# Designing a nanobody against ribosomal protein uS8

The target was small ribosomal subunit protein uS8 from Candidatus Jorgensenbacteria.

Target sequence: MYLNFLTKIKNARAAGRKTLRTGYGRMELAIAEELCQAGFLDKIELKGKPLKKELEIFLKGKRQIRGFKFFSKPSVKNYCGYRKLPSIKSGYGLLILSTSKGIKNGEMAKKEKVGGQLLFGVW

Starting nanobody, numbered sequentially along the chain: DVQLVESGGGLVHPGGSLRLSCAASGRTSSLRYMGWFRQAPGKDREFVAAISSNGYLLYYADSVQGRFTISRDNDKNSVYLQMNSLKPEDTAVYYCAAFRGIDPDEEYITDAYWGRGTQVTVSS

Modelled complex:
């Protein structure tokens, strides 16, 4: 579940760790790539055997992670059209959502004119 | 089409280092990965390392993990393989590749373009 993944990242950075090793998931990888693109994470190494793949995430990106805002939980889902996508910290932060075209950041979702399920914001 | 030109091979003593370079030209926009394979005499070509086009996702074969580092410079459309702590078993022709997909086992790729290769020899 991606909420557990984000919690692991938050805790590992708060503890000053350089890397986090966690189970592989397509959604988790897609989220991690977006965080790397935005400068919050450095890079990702895919490791392990076919039946037990893992991600090694290098946590020290160029940007500090100052906070998260979670929009959706397993029992509560927030859907939003592309015209109404929220801004995170007045544009300073990053919005991540799940769309029919995969995991997208808010700017790319607006450009592609796709809405989706709001997942989280980070700054 | 895509052309790949390798450089940086040579002869080195065990424990030494080499840095391989691969310059890509042509239409690489649909190719998510670039990387390195190698082939020793009498053996099958084997995966060494790959890096995604955005630079954030890296793969290494177990045999080179911790000794080799892949990197890229998107401005120059180039990838590099820093090879440290070289061993005689690293002796091979090293091929640069650009490709669309990679199996998680790193031994199977799709839609690949290949360079001509550069020789790396590690011996006393």
């Amino acid at each position: 579940m991606y909420l557990n993944f984000l919690t692991k990242i938050k805790n590992a950075r708060a503890a000053g760790r350089k890397t986090l090793r966690t189970g592989y998931g397509r959604m988790e990888l897609a989220i991690a790539e977006e965080l790397c693109q935005a400068g919050f994470l450095d890079k990702i190494e895919l490791k392990g055997k076919p039946l037990k793949k893992e991600l090694e995430i290098f946590l020290k990106g160029k940007r500090q992670i100052r906070g998260f805002k979670f929009f959706s939980k397993p029992s509560v889902k927030n859907y939003c059209g592309y015209r109404k996508l929220p801004s995170i910290k007045s544009g300073y932060g990053l919005l991540i959502l799940s769309t029919s075209k995969g995991i997208k950041n808010g700017e790319m979702a607006k450009k592609e004119k796709v809405g989706g399920q709001l997942l989280f914001g980070v700054w | 089409d895509v052309q790949l030109v390798e450089s940086g091979g040579g002869l080195v003593h065990p424990g030494g280092s080499l840095r391989l370079s691969c310059a890509a030209s042509g239409r690489t926009s649909s190719l998510r990965y670039m990387g390195w394979f190698r082939q020793a005499p009498g053996k099958d070509r084997e995966f060494v390392a790959a890096i995604s086009s955005n630079g954030y996702l890296l793969y290494y074969a177990d045999s080179v993990q911790g000794r080799f580092t892949i990197s890229r410079d998107n401005d120059k459309n180039s990838v590099y393989l820093q090879m440290n702590s070289l061993k005689p078993e690293d002796t091979a022709v090293y091929y640069c590749a650009a490709f669309r997909g990679i199996d998680p086992d790193e031994e199977y790729i799709t839609d690949a373009y290949w360079g001509r290769g550069t020789q790396v020899t590690v011996s006393s």

All structures and effects on binding described here were computed predictions, not laboratory measurements.

## 1. L57->Y

Binder L57, in CDR2, packed against target L29 and I44. Compared with the incumbent, here the starting design, the L57->Y variant was predicted to bind far worse. No reliable complex emerged. A large ring with a polar tip probably suited this hydrophobic patch poorly.

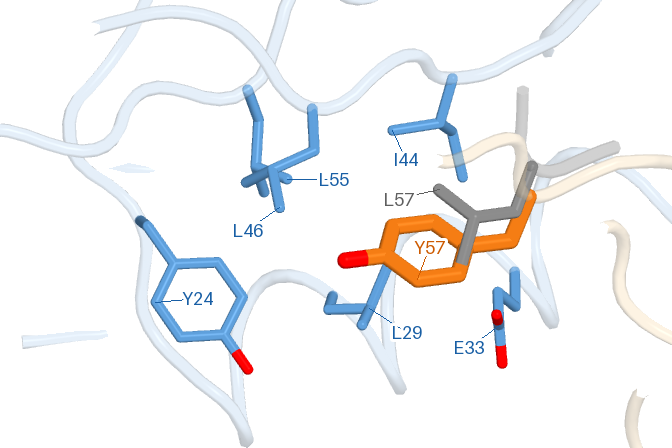
L57->Y near target L29, I44 and L46, with the old side chain gray, the new one orange and target residues blue. Throughout, dashed lines are the polar contacts of just the one model drawn; the text counts only contacts that most of the models share.

## 2. L57->N

The same leucine, resting on target L29 and I44, became asparagine. L57->N rendered the binder far less potent in the prediction. Its placement was again uncertain. Asparagine is close to leucine in size, so the likely problem was burying a polar amide against hydrocarbon.

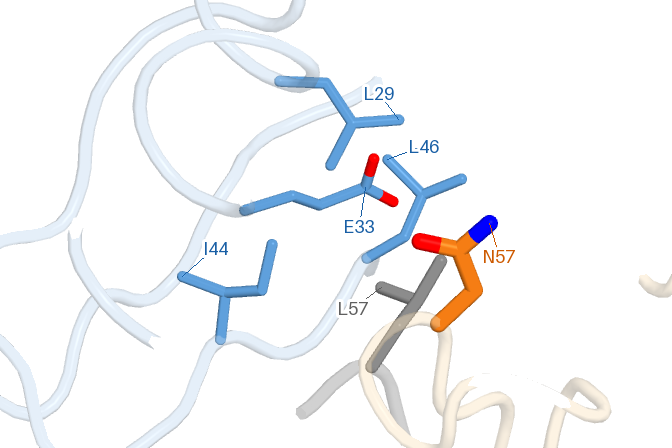
L57->N beside target L29, E33, I44 and L46.

## 3. L58->F, G101->N, I109->P

Binder L58 lay against target K43 and formed backbone hydrogen bonds with the target strand at I44 and L46. G101 and I109, in CDR3, had no lasting contacts. This variant was expected to bind more strongly and became the incumbent.

F58 kept leucine's contacts, while N101 and P109 stayed off the target. Binder N54 gained a hydrogen bond to target E33, and binder Y59 and E107 gained a hydrogen bond and a salt bridge, respectively, to target K53. Binder Y60 left target E45. No single edit could be credited.

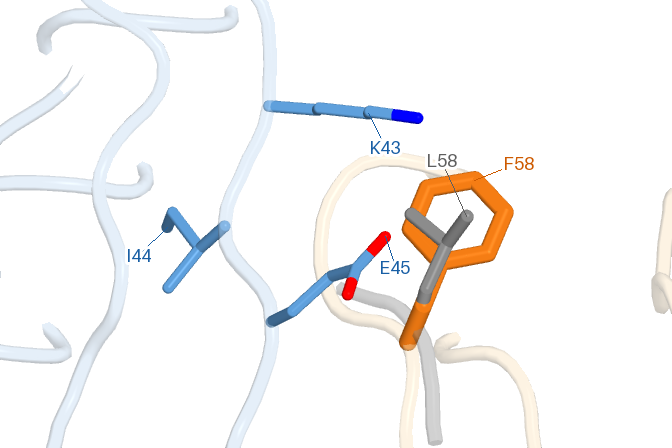
L58->F beside target K43, I44 and E45.

## 4. S52->A, L57->R

In CDR2, S52 only grazed target E33, while L57 covered target L29 and I44. After these edits, predicted affinity was far lower. The variant found no dependable binding position. A charge on the hydrophobic patch was the likelier cause, although the alanine may have contributed.

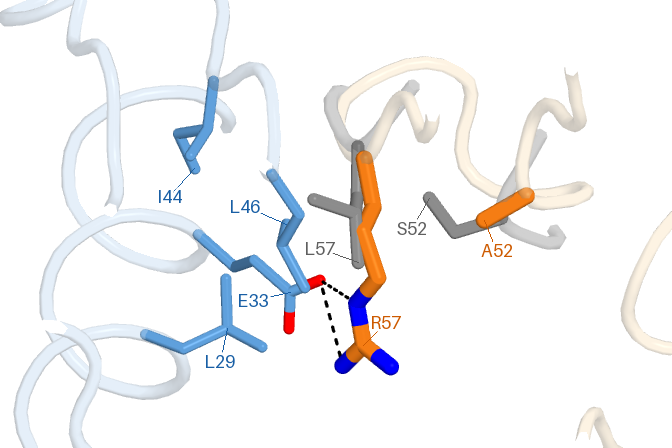
S52->A and L57->R near target L29, E33 and I44.

## 5. S52->P, Y56->T, L57->Y

Besides S52 and L57, this variant changed binder Y56, which leaned on target C36 and Q37 in a helix and bonded backbone to backbone with target I44. The model indicated a greatly weakened interface. No convincing complex formed. L57->Y had done as much alone, so little could be learned about the other edits.

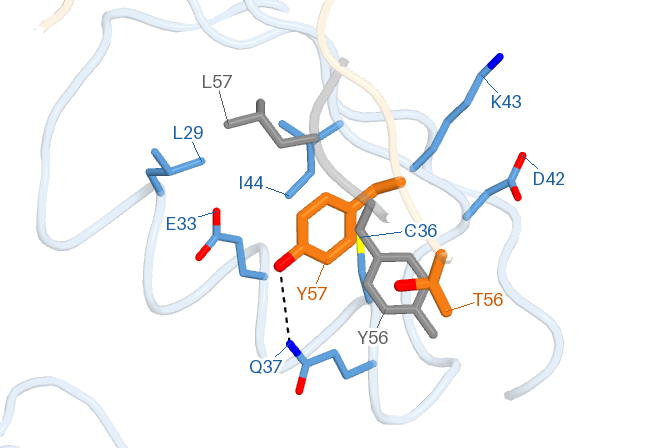
Y56->T and L57->Y near target L29, C36, Q37 and I44.

## 6. Y56->A

This edit removed the binder ring that rested on target C36 and Q37. The variant's predicted binding was judged far worse than the incumbent's. It could not be placed reliably. Alanine can still make backbone hydrogen bonds, so its methyl group was presumably too small to pack against the helix.

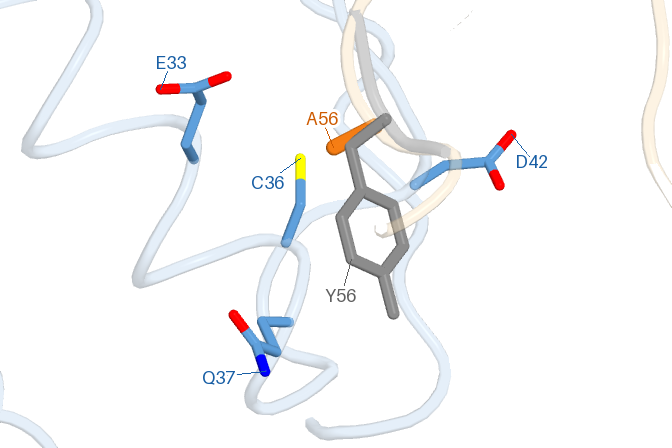
Y56->A near target E33, C36 and Q37.

## 7. P104->V

Binder P104, in CDR3, packed against target K53 and hydrogen-bonded to it through the backbone. P104->V made the binder far more potent in the prediction and was carried forward.

Valine touched target Y24, L46 and K53 together. Binder Y60 gained a backbone hydrogen bond with target L46, while the bonds from binder N54 to E33 and Y59 to K53 disappeared. A branched hydrophobic side chain, free of proline's backbone constraint, probably fitted this largely nonpolar surface better.

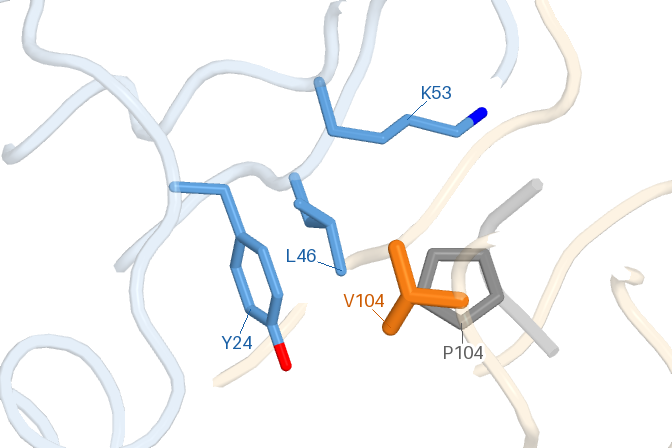
P104->V among target Y24, L46 and K53.

## 8. R32->K, L57->F, F58->L

Binder R32, in CDR1, formed a salt bridge with target E33. Binder L57 contacted target L29 and I44, and F58 contacted K43. The variant was expected to bind more weakly than the incumbent.

Lysine kept the bridge, L58 kept its predecessor's contacts, and F57 additionally reached target L46. The contacts did not explain the decline, though the ring at 57 may have fitted less comfortably.

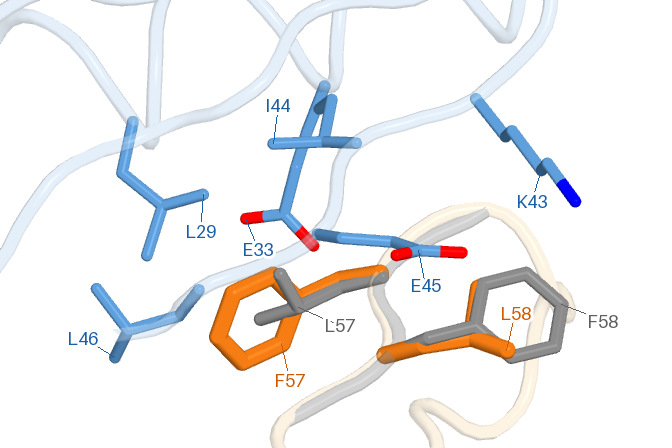
L57->F and F58->L near target L29, K43, I44 and L46.

## 9. R32->N, Y33->F, L57->V

Binder R32 paired with target E33, binder Y33 had no persistent contact, and L57 sat on the hydrophobic patch. After the three edits, computed affinity was lower.

Neither N32 nor F33 engaged the target, while V57 touched target L29, E33, I44 and L46. Despite new hydrogen bonds from binder N54 and Y59, framework residues Y60, D62 and Q65 lost their contacts with target L46, K49 and K47, respectively. Removing the positive partner of E33 plausibly contributed.

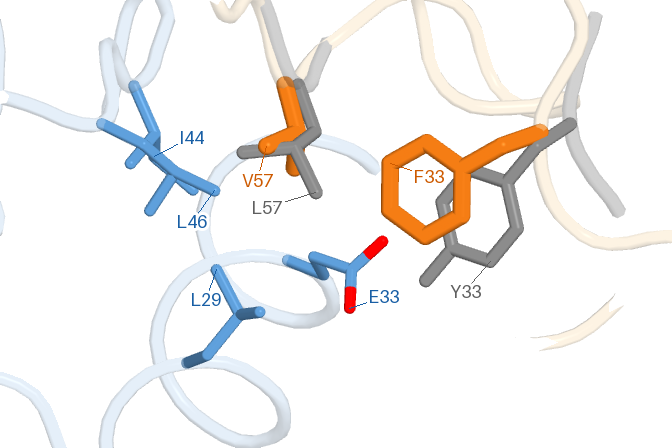
L57->V and Y33->F with target L29, E33, I44 and L46.

## 10. Y33->T, N54->D

Binder Y33 made no regular contact, and N54, in CDR2, brushed target E33 and Q37. The model predicted a much weaker interface.

T33 stayed clear, but D54 placed a negative charge near target E33, and binder R32 lost its bridge to that glutamate. Binder Y59 and Y60 also lost contacts. Repulsion probably outweighed new links from binder D103 to target R26 and Q65 to K47, though the edits were not separated.

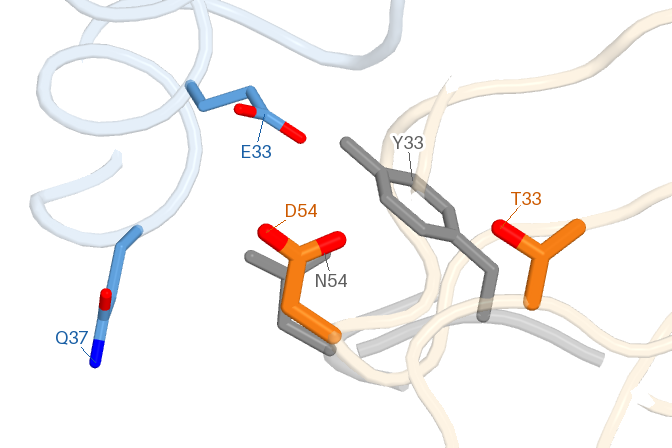
N54->D and Y33->T near target E33 and Q37.

## 11. Y56->V

Valine replaced the binder tyrosine lying on target C36 and Q37. Predicted binding was judged about equivalent, and the incumbent stayed.

V56 packed against target E33 and C36 and retained the backbone bond to I44, while binder N54 hydrogen-bonded to target Q37. Position 56 apparently needed some bulk, but not an aromatic ring.

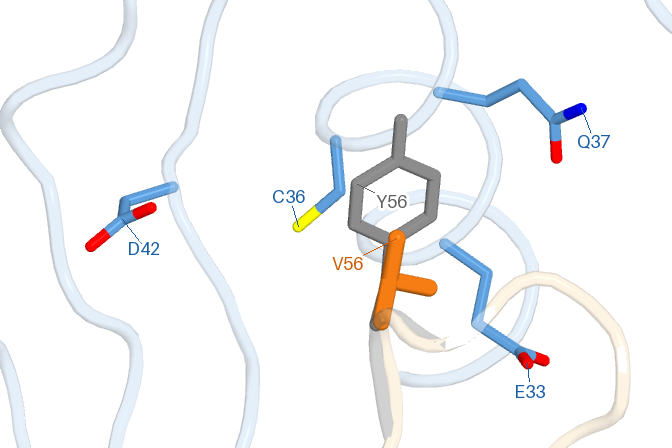
Y56->V near target E33, C36 and Q37.

## 12. S52->Y, V104->P

Binder S52 lay at the edge of target E33, and V104 contacted target Y24, L46 and K53. These edits left the binder far less potent in the prediction.

Y52 found no stable partner, and P104 kept Y24 and L46 but missed K53. Binder E107 met target P50, but the salt bridges from binder R32 and D62 vanished. Undoing the valine edit probably cost much, and tyrosine may also have crowded its neighbors.

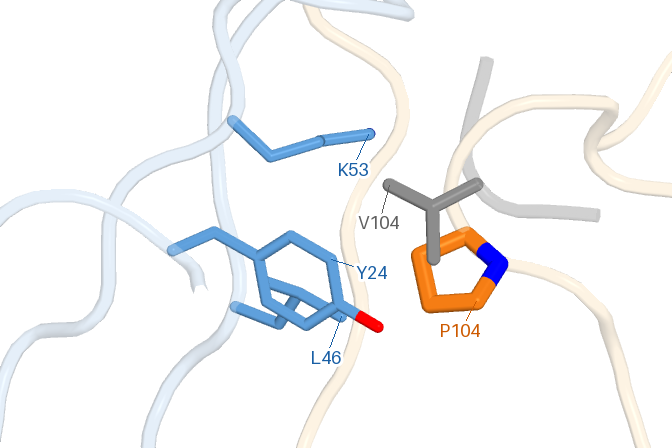
V104->P among target Y24, L46 and K53.

## 13. L57->E, Y59->E, D105->L

Binder L57 covered target L29 and I44, Y59 lay against L46 and K53, and D105 touched L51. The variant was expected to bind far more weakly. It yielded no trustworthy complex. Two carboxylates facing largely hydrophobic surfaces, one also near target E33, were the likely liability.

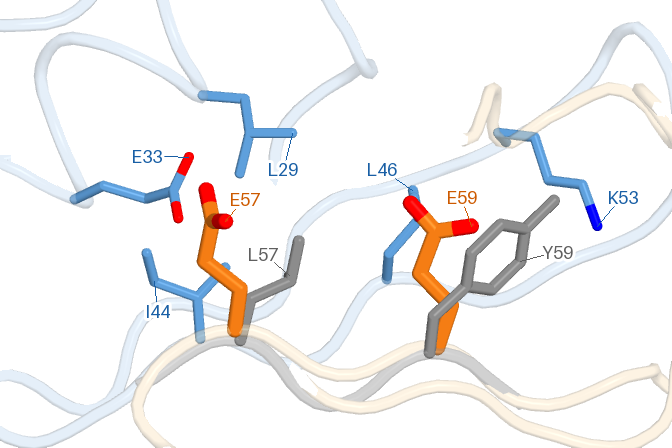
L57->E and Y59->E laid onto the earlier design's pose, near target L29, E33, I44, L46 and K53.

## 14. Y56->Q, Y108->R

Binder Y56 still rested on target C36 and Q37, while Y108, in CDR3, had no consistent contact. After these edits, predicted affinity was higher, and the variant became the incumbent.

Q56 hydrogen-bonded to the backbone of target C36, Q37 and D42, while still packing on C36 and pairing with I44. Binder Y33 and N54 gained hydrogen bonds to target E33 and Q37, respectively. R108 stayed off the target. Glutamine's reach and amide offered the readier explanation, but it was not tested alone.

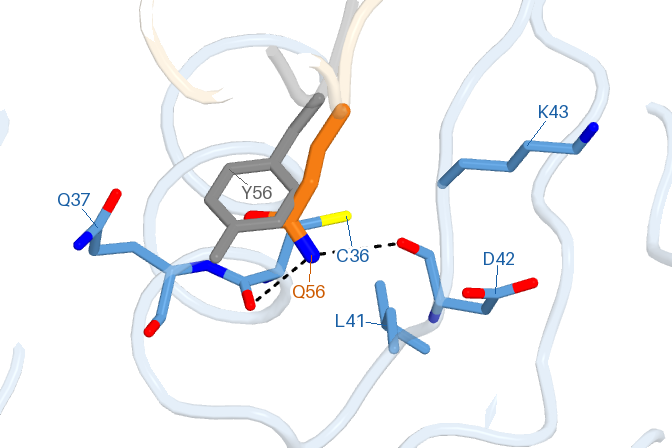
Y56->Q near target C36, Q37 and D42.

## 15. F58->S, Y59->P

Binder F58 packed against target K43 and paired with the target strand, and Y59 covered target L46 and K53. The model indicated a severely weakened interface. No binding position was credible. Both rings were gone, and proline, which restricts the backbone and lacks an amide hydrogen, probably distorted the pairing strand.

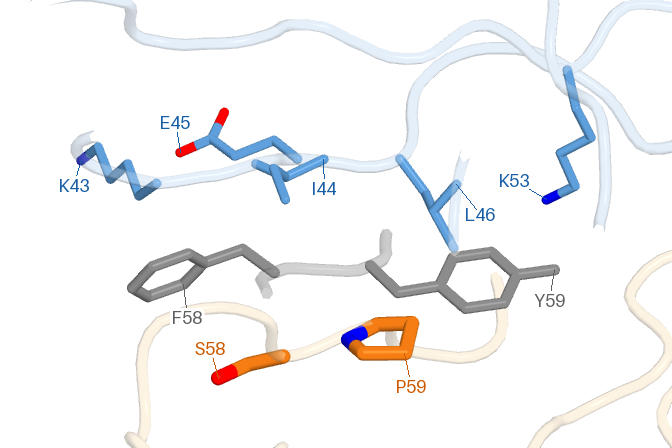
F58->S and Y59->P along target K43 to L46, with K53.

## 16. Y59->F

This edit took the hydroxyl from the binder ring touching target L46 and K53. Predicted binding was judged about level with the incumbent, which was retained.

F59 kept only L46. Binder F58 additionally touched target E45, and binder Y33 lost its bond to target E33. Packing on L46 seemed to matter more than the hydroxyl.

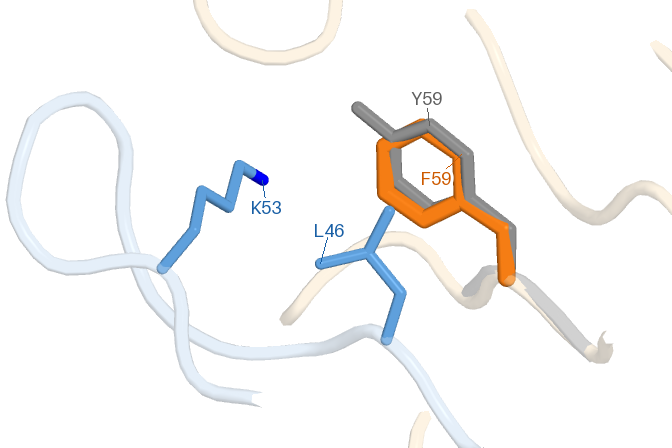
Y59->F beside target L46 and K53.

## 17. F58->L

Binder F58, lying against target K43, reverted to leucine. The edit left predicted potency essentially unchanged and was not kept.

L58 packed against target E45 instead and preserved the backbone bonds to I44 and L46. Those bonds probably mattered more than the choice between two hydrophobic side chains, which also cautioned against crediting phenylalanine for the gain in variant 3.

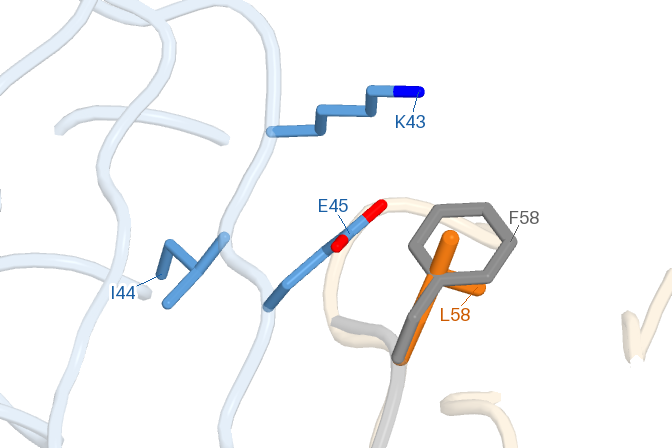
F58->L beside target K43, I44 and E45.

## 18. L57->I, F58->L, D105->T

Binder L57 touched target L29 and I44, F58 touched K43, and D105 touched L51. The variant was expected to bind more weakly than the incumbent.

I57 traded target L29 for E33, L58 kept the existing contacts, and T105 only skimmed target P50 and L51. Binder Y33 and N54 lost their hydrogen bonds, while Q65 gained one to the backbone of target G48. Since F58->L alone was about neutral, the cost probably lay at 57, 105 or both.

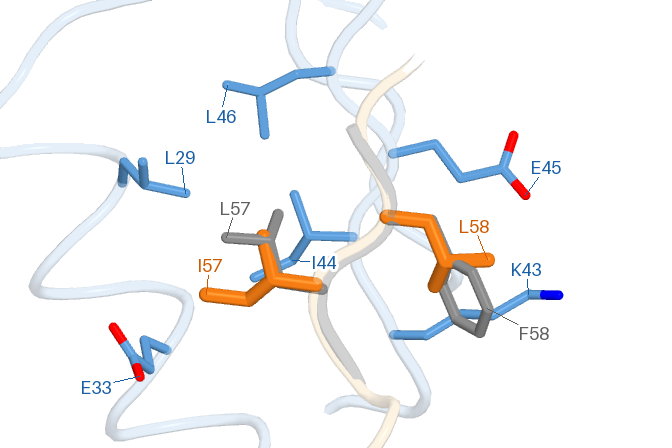
L57->I and F58->L near target L29, E33, K43 and I44.

## What the predictions favored

Variant 14 was the best overall, with a confidently modelled interface and far better predicted binding than the start. It carried Y56->Q, L58->F, G101->N, P104->V, Y108->R and I109->P.

Final sequence: DVQLVESGGGLVHPGGSLRLSCAASGRTSSLRYMGWFRQAPGKDREFVAAISSNGQLFYYADSVQGRFTISRDNDKNSVYLQMNSLKPEDTAVYYCAAFRNIDVDEERPTDAYWGRGTQVTVSS

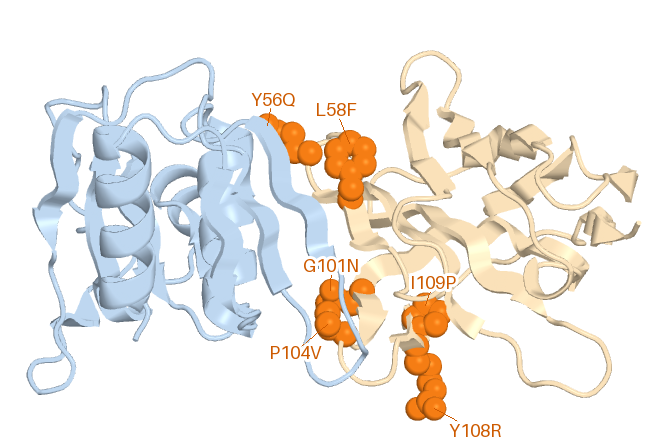
The final complex, with the target pale blue, the binder pale orange and side chains differing from the start as orange spheres.

The predictions favored a binder whose positions 56, 58 and 60 paired through the backbone with target I44 and L46. Leucine was preferred at 57, over target L29 and I44: every variant replacing it fared worse, and polar or charged replacements fared worst. Position 56 accepted tyrosine or valine, and the best design used glutamine to reach the target backbone. Position 58 took phenylalanine or leucine, and 59 either tyrosine or phenylalanine. The clearest single gain was valine at 104, against target Y24, L46 and K53.

Around this core, the favored design paired opposite charges: binder R32 with target E33, D62 with K49, and E107 with K53. The predictions argued against alanine at 56 and proline at 104 and, from combined edits only, against an acid at 54 or proline within the pairing strand.